The binder covers a mostly helical patch on arsenate reductase from Bacteroidota, where leucine, methionine and phenylalanine side chains lie among charged ones and loops form the edges. It is a nanobody (VHH), and residues are numbered sequentially along each chain, not by an antibody scheme.

Target sequence: MRTFFYLSSCDTCKRIMKTLNLDSAIEQIDIKKNPLNEYQLDELFKLSKNYEVLFSKRAQLYKQRGFKDKVLNDTDYRMLILEHYTFLKRPILIYDKRIYIGNSSKVVEALKAFLDEQ

Starting nanobody: EVQLLESGGGLVQPGGSLRLSCAASGFTFSNYAMSWVRQAPGKGPEWVSGIFSQSQGTYYADSVKGRFTISRDNSKNTLYLQMNSLRAEDTAVYYCARTLGLLSLEGIDYRGQGTLVTVSS

Here is the predicted structure of the unmutated complex.
Amino acid sequence: MRTFFYLSSCDTCKRIMKTLNLDSAIEQIDIKKNPLNEYQLDELFKLSKNYEVLFSKRAQLYKQRGFKDKVLNDTDYRMLILEHYTFLKRPILIYDKRIYIGNSSKVVEALKAFLDEQ
Amino acid sequence: EVQLLESGGGLVQPGGSLRLSCAASGFTFSNYAMSWVRQAPGKGPEWVSGIFSQSQGTYYADSVKGRFTISRDNSKNTLYLQMNSLRAEDTAVYYCARTLGLLSLEGIDYRGQGTLVTVSS
Repeated sequence: MRTFFYLSSCDTCKRIMKTLNLDSAIEQIDIKKNPLNEYQLDELFKLSKNYEVLFSKRAQLYKQRGFKDKVLNDTDYRMLILEHYTFLKRPILIYDKRIYIGNSSKVVEALKAFLDEQ
Repeated sequence: EVQLLESGGGLVQPGGSLRLSCAASGFTFSNYAMSWVRQAPGKGPEWVSGIFSQSQGTYYADSVKGRFTISRDNSKNTLYLQMNSLRAEDTAVYYCARTLGLLSLEGIDYRGQGTLVTVSS
């Protein structure tokens, strides 16, 4: 699976994408238009090893639903990511057996270095 | 304030059908998963069915799978439960419930007053 998940309404995602060498063989998916299905999320899970690392606590619904004061297990994170696109961390690249999750400078630098070598 | 108002309950013969409705107000309905919960006389509550905020997934308890269909209309702020092939054991008060995205009893933060469904000859 060679797929780049992003959010087109996210300025940070768009700025990062401009710096990346995204080859035409990498499928680009706007998660608002095409929210993750169970298959796609399970493929991410195989590499991330848990759903919490894929989960965005920055989502507006996370605050609105009061989840900060609740104990969530890994199944809860899976169900929430499938329920609403804003719960998925972005951007995410899955490339064969490699995964890059989120927008931290360390992740973005590693992502760019990998893509430039391909 | 969150308000959930169920309707459509009543008396029906075994094998019959009913459609429950739930009118939602006081929150952005399209942002929340929703559930149906039922409570039979003298029993604890039982989670029946759930639906994601944009209808992208529907889920059912084994006891109702294949007979009940959950749906929603976000433009009308309304949740539905189509109940077919009703049995005596489906007799219960049915509650509309707002769900935090956790499709279980533990995921529910608000429920309505309920509507009684009686399945009897």

All structures and outcomes here are computed, with a predicted interface score judging each trial in place of an assay. Every swap is made in the binder, on the best design so far, called the template.

## Trial 1

Q: What does F52→Y + L103→R, in CDR2 and CDR3, do to the starting design?

A: It underperforms in silico. Binder F52 rests against target M79, L82 and E83, and binder L103 also meets M79. Both swaps bring polar groups to a largely greasy spot, a plausible cost, though the variant cannot be placed reliably.

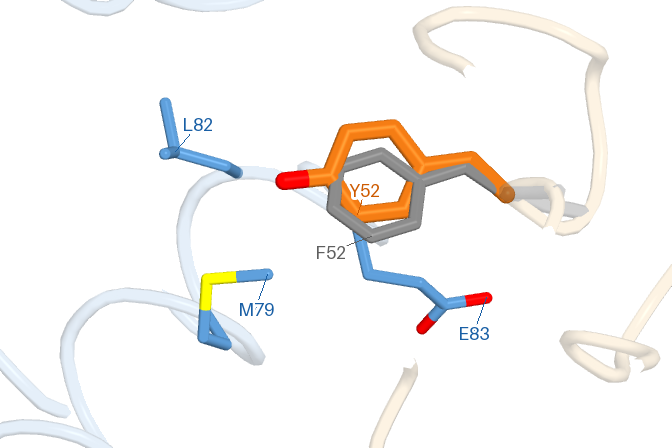
F52→Y laid onto the template's pose, with the old side chain gray, the new one orange, and target M79, L82 and E83 blue. Each close-up shows one of several predicted models, with close polar atoms joined by dashes; the text counts only contacts that most of the models share.

## Trial 2

Q: How does F52→K + Y59→W, both in CDR2, fare?

A: This is a predicted loss. Both original rings touch target M79. Lysine replaces one with a flexible, charged chain, while tryptophan enlarges the other. With no dependable pose, either could be responsible.

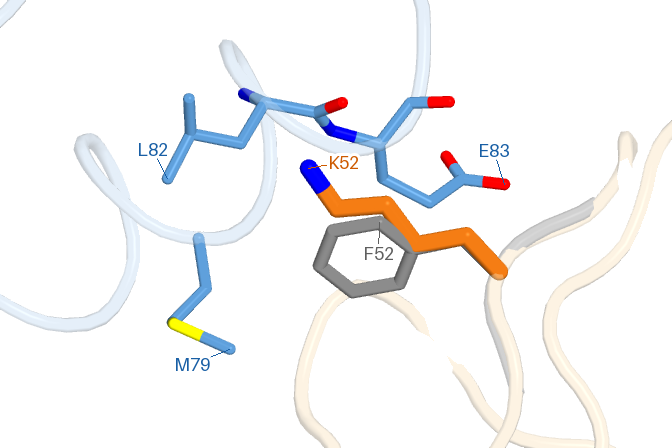
F52→K laid onto the template's pose, beside target M79, L82 and E83.

## Trial 3

Q: What about the CDR2 neighbours, Q56→G + G57→R?

A: The variant is predicted to bind worse. Binder Q56 hydrogen-bonds to the backbone of target E83, whereas binder G57 has no regular partner. Removing the amide or relocating the flexible glycine may unsettle the loop, but the new contacts are uncertain.

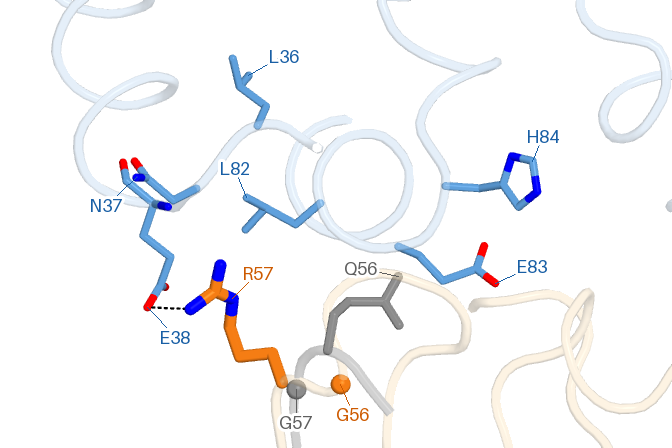
Q56→G + G57→R near target L36, N37, E38, L82, E83 and H84.

## Trial 4

Q: What comes of the larger rings in Y32→W + F52→Y?

A: The pair is inferior by the score. Binder Y32, in CDR1, only grazes target Q64, R65 and E83. Tyrosine at binder position 52 again appears in a loss, so its hydroxyl may fit poorly beside target M79 and L82. That swap is not isolated, however, and the pose is unresolved.

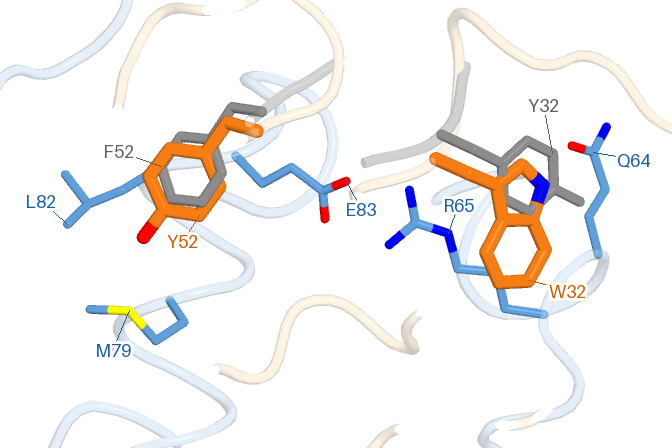
Y32→W + F52→Y with target Q64, R65, M79, L82 and E83.

## Trial 5

Q: How does N31→M + L102→H, spanning CDR1 and CDR3, compare?

A: It is expected to be a weaker binder. Binder N31 bonds to target R65 through backbone, which methionine could in principle preserve. Binder L102 lies against target D76 and L80, where a more polar histidine may fit less well. No trustworthy pose confirms this.

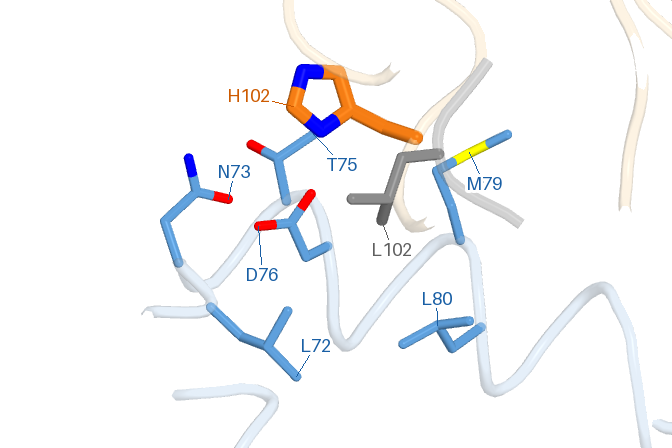
L102→H among target L72, D76, M79 and L80.

## Trial 6

Q: What happens when Y32→E + S53→K adds charges to CDR1 and CDR2?

A: A predicted loss follows. The swaps remove a lightly touching ring and the serine that hydrogen-bonds to target E83. Pairing glutamate with target R65 and lysine with E83 looks attractive on paper, but no reliable arrangement emerges to support it.

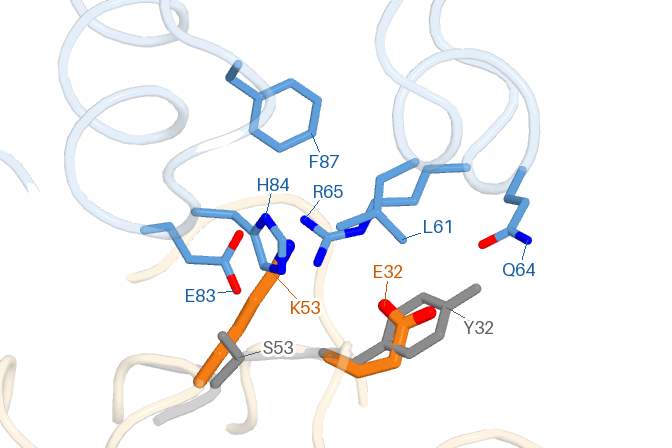
Y32→E + S53→K laid onto the template's pose, near target Q64, R65, E83 and H84.

## Trial 7

Q: And exchanging rings with Y32→H + Y59→W?

A: This underperforms in silico. Binder Y32 has only marginal contacts, while binder Y59 leans on target M79. Both trials with tryptophan at 59 lose, hinting that it is too bulky, although the variant's placement remains unclear.

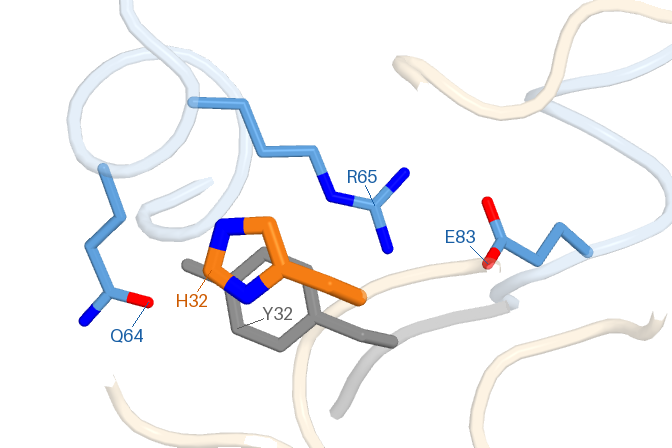
Y32→H beside target Q64, R65 and E83.

## Trial 8

Q: What is the effect of A33→S + L103→K, in CDR1 and CDR3?

A: Binding is predicted to be worse, so the starting design remains the template. Binder A33 touches target E83, and binder L103 touches target M79. Making these nonpolar side chains polar could weaken that packing, but the new geometry is too uncertain to tell.

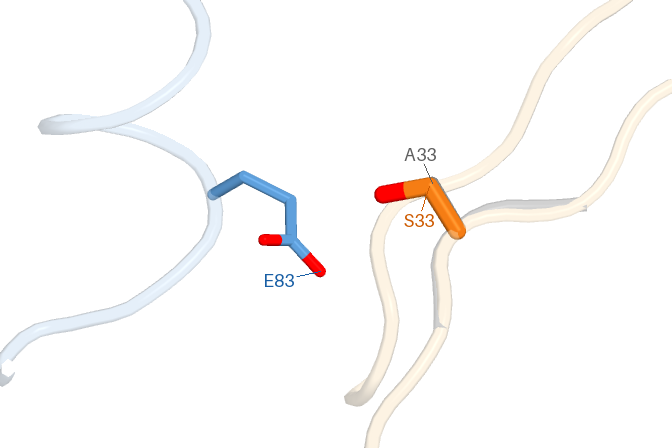
A33→S laid onto the template's pose, next to target E83.

## Trial 9

Q: Where does S55→N + G107→M, in CDR2 and CDR3, lead?

A: To a predicted gain, and both swaps enter the template. Neither old residue holds a steady contact, nor does the new N55, but binder M107 reaches target F67 and L72. Covering these hydrophobic residues may outweigh two contacts that lapse, binder A33 with target E83 and binder L102 with target D76. Neither swap is tested alone.

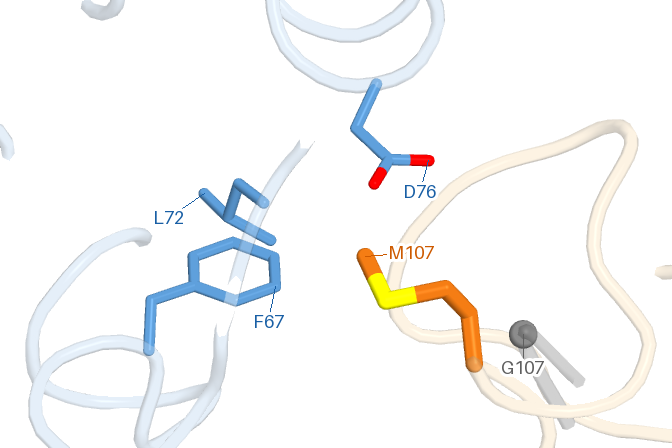
G107→M with target F67, L72 and D76.

## Trial 10

Q: How does CDR1 respond to N31→P + Y32→D?

A: The design is far inferior by the score. In this template, binder N31 touches target L61 and keeps its backbone bond to target R65, on which binder Y32 now rests. Proline may distort that backbone, and aspartate lacks the ring's broad surface. Both explanations are inferences, as the pose is unsettled.

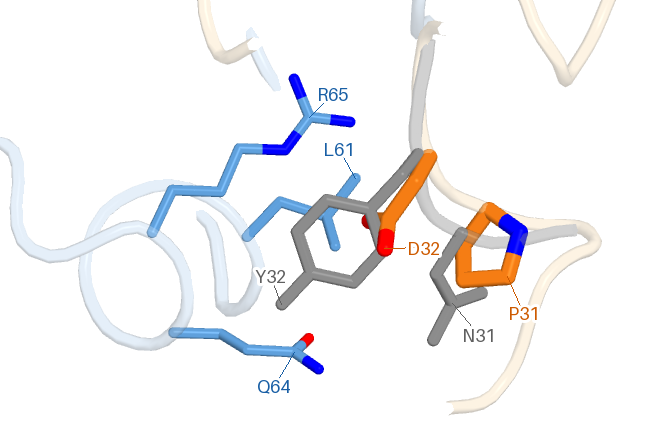
N31→P + Y32→D laid onto the template's pose, by target L61, Q64 and R65.

## Trial 11

Q: What does F52→Y + S104→L, in CDR2 and CDR3, bring?

A: A large predicted loss, without a dependable pose. Binder S104 has no stable contact to give up, whereas binder F52 still covers target M79, L82 and E83. F52→Y has now lost with three different partners, which casts suspicion on the hydroxyl without clearing the leucine.

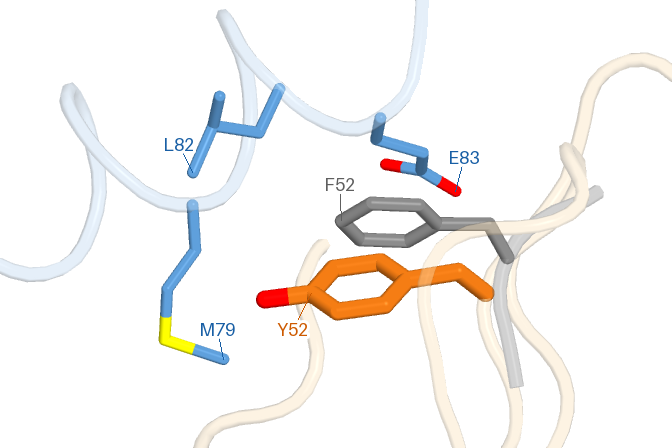
F52→Y against target M79, L82 and E83.

## Trial 12

Q: What if CDR3 takes two amides, L100→Q + M107→N?

A: The result is expected to be a much weaker binder. Binder L100 nestles against target R65, F67 and K70, with a backbone bond to R65, and binder M107 covers target F67 and L72. Polar amides probably shield F67 poorly, though their positions cannot be trusted.

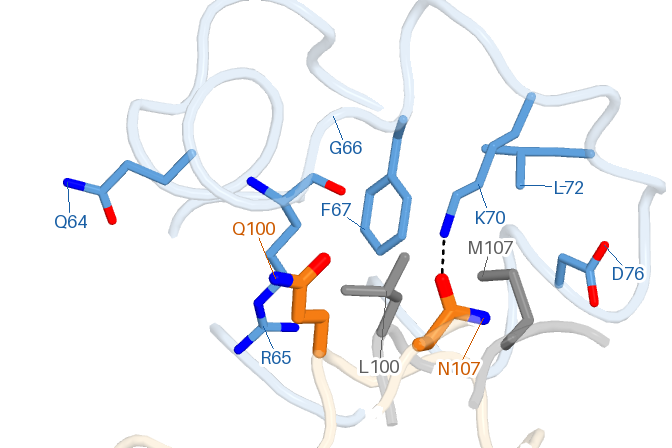
L100→Q + M107→N around target R65, F67, K70 and L72.

## Trial 13

Q: How does S53→G + G101→V, in CDR2 and CDR3, turn out?

A: It outperforms the template in silico and replaces it. Binder G101 only brushes target L80, while valine's branched side chain sits against target F67, D76 and L80, plausibly filling a gap. The pair gains even though binder position 53 gives up its hydrogen bond to target E83 and binder M107 leaves F67.

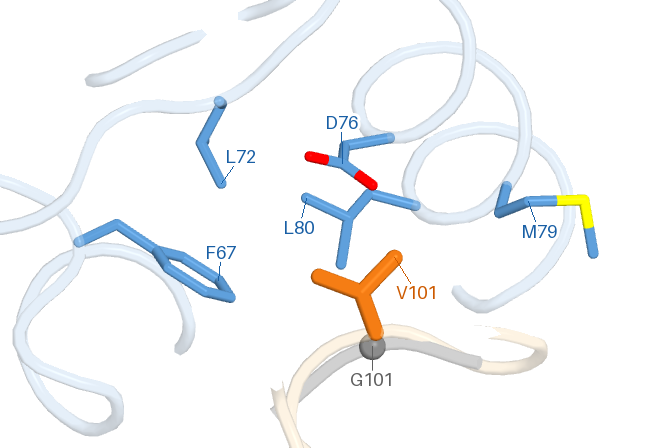
G101→V among target F67, L72, D76, M79 and L80.

## Trial 14

Q: What follows from the smaller side chains of Y59→N + M107→G?

A: The variant underperforms badly in silico. By now binder Y59 hydrogen-bonds to target E38 as well as touching target M79, and binder M107 lies along target K70. Asparagine probably lacks tyrosine's reach, and glycine has no side chain to offer. The resulting contacts are unresolved.

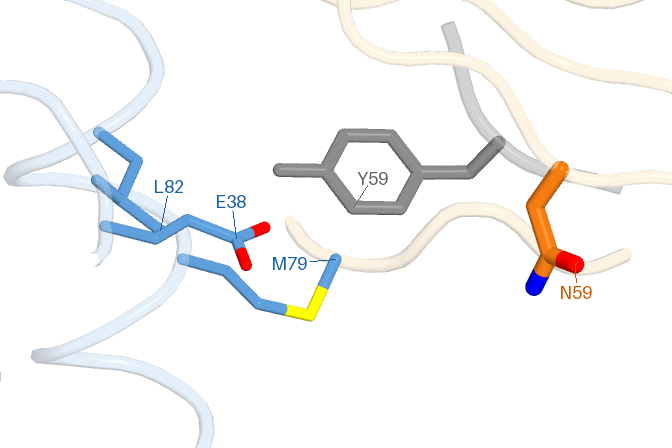
Y59→N near target E38, M79 and L82.

## Trial 15

Q: How does V101→Q + L103→R, within CDR3, perform?

A: It is predicted to bind far worse. Binder Q101 hydrogen-bonds to target D76 and touches both D76 and target M79, but loses valine's contacts with target F67 and L80. Binder R103 still meets M79, as leucine does. The new hydrogen bond seems a poor trade for hydrophobic packing, and arginine's charge may add to the cost.

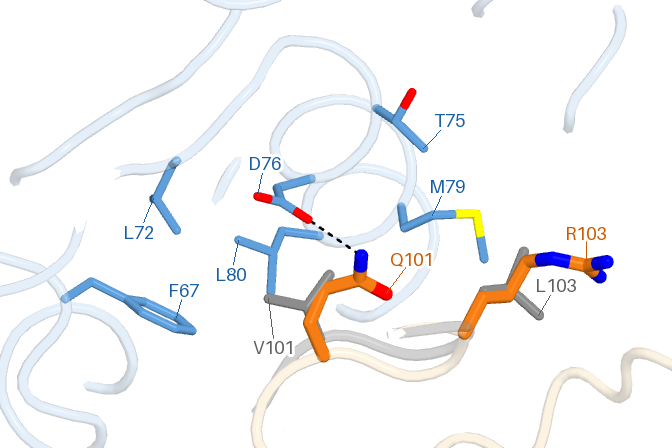
V101→Q + L103→R with target F67, D76, M79 and L80.

## Trial 16

Q: What do two arginines, G57→R + S104→R, do in CDR2 and CDR3?

A: The pair is superior by the score and is carried forward. Neither old residue engages the target steadily. Binder R104 now lies against target D76 and forms a salt bridge with it, while binder R57 skims target L36, N37 and L82. The charge pairing is the likelier contributor, though the trial does not separate them.

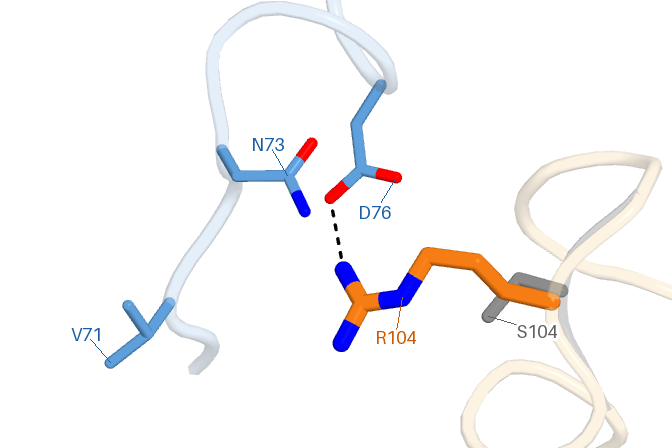
S104→R beside target V71, N73 and D76.

## Trial 17

Q: What results from Y32→W + L100→R, in CDR1 and CDR3?

A: The score is essentially level, and the template stays. Binder W32 rests on target R65 as tyrosine does. Binder R100 keeps leucine's backbone bond to R65 and its packing against target R65, F67 and K70. It adds a hydrogen bond to the R65 backbone, but its positive charge sits near K70, which may cancel any benefit.

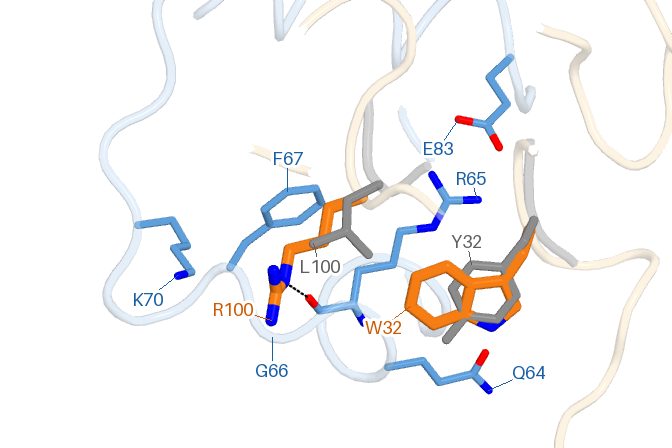
Y32→W + L100→R near target Q64, R65, F67, K70 and E83.

## The resulting design

The best design comes from trial 16 and carries S53→G + S55→N + G57→R + G101→V + S104→R + G107→M. It is predicted to bind far better than the start, with moderate confidence in the modelled interface.

Final nanobody: EVQLLESGGGLVQPGGSLRLSCAASGFTFSNYAMSWVRQAPGKGPEWVSGIFGQNQRTYYADSVKGRFTISRDNSKNTLYLQMNSLRAEDTAVYYCARTLVLLRLEMIDYRGQGTLVTVSS

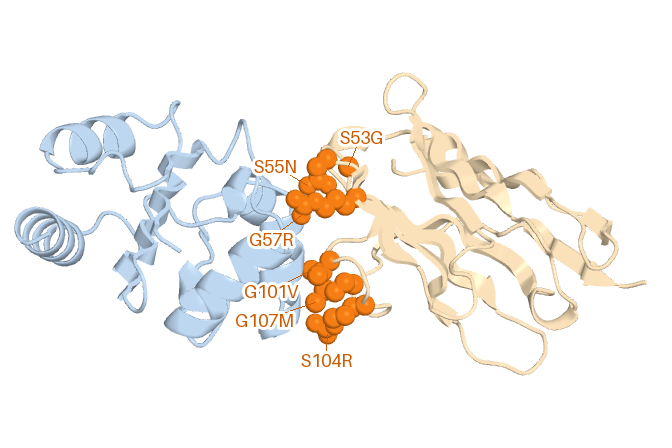
The whole final complex, with the target pale blue, the binder pale orange and side chains that differ from the start as orange spheres.

## What this target wants

The predictions favor nonpolar cover over two neighbouring areas. Binder F52, Y59, L102 and L103 gather around target M79, with F52 also reaching target L82 and E83. Binder L100 and V101 cover target F67, with valine extending to target L80. Position 100 appears to accept arginine too, when the packing survives. Methionine at binder position 107 is worth keeping, since both trials that replace it lose heavily, although the final contacts do not explain its value.

Around this core, the favored design places polar partners. Binder R104 pairs with target D76, binder Y59 with target E38, binder Q54 with target H84, and binder N55 with the backbone of target L82. Target R65 is held by backbone bonds from binder N31 and L100 and by an aromatic ring at binder position 32.

Because every swap comes in a pair, the cautions are tentative. In the binder, the predictions argue against tyrosine or lysine at 52, tryptophan or asparagine at 59, positive charge at 103, proline at 31 together with aspartate at 32, and polar replacements that give up the hydrophobic packing of CDR3.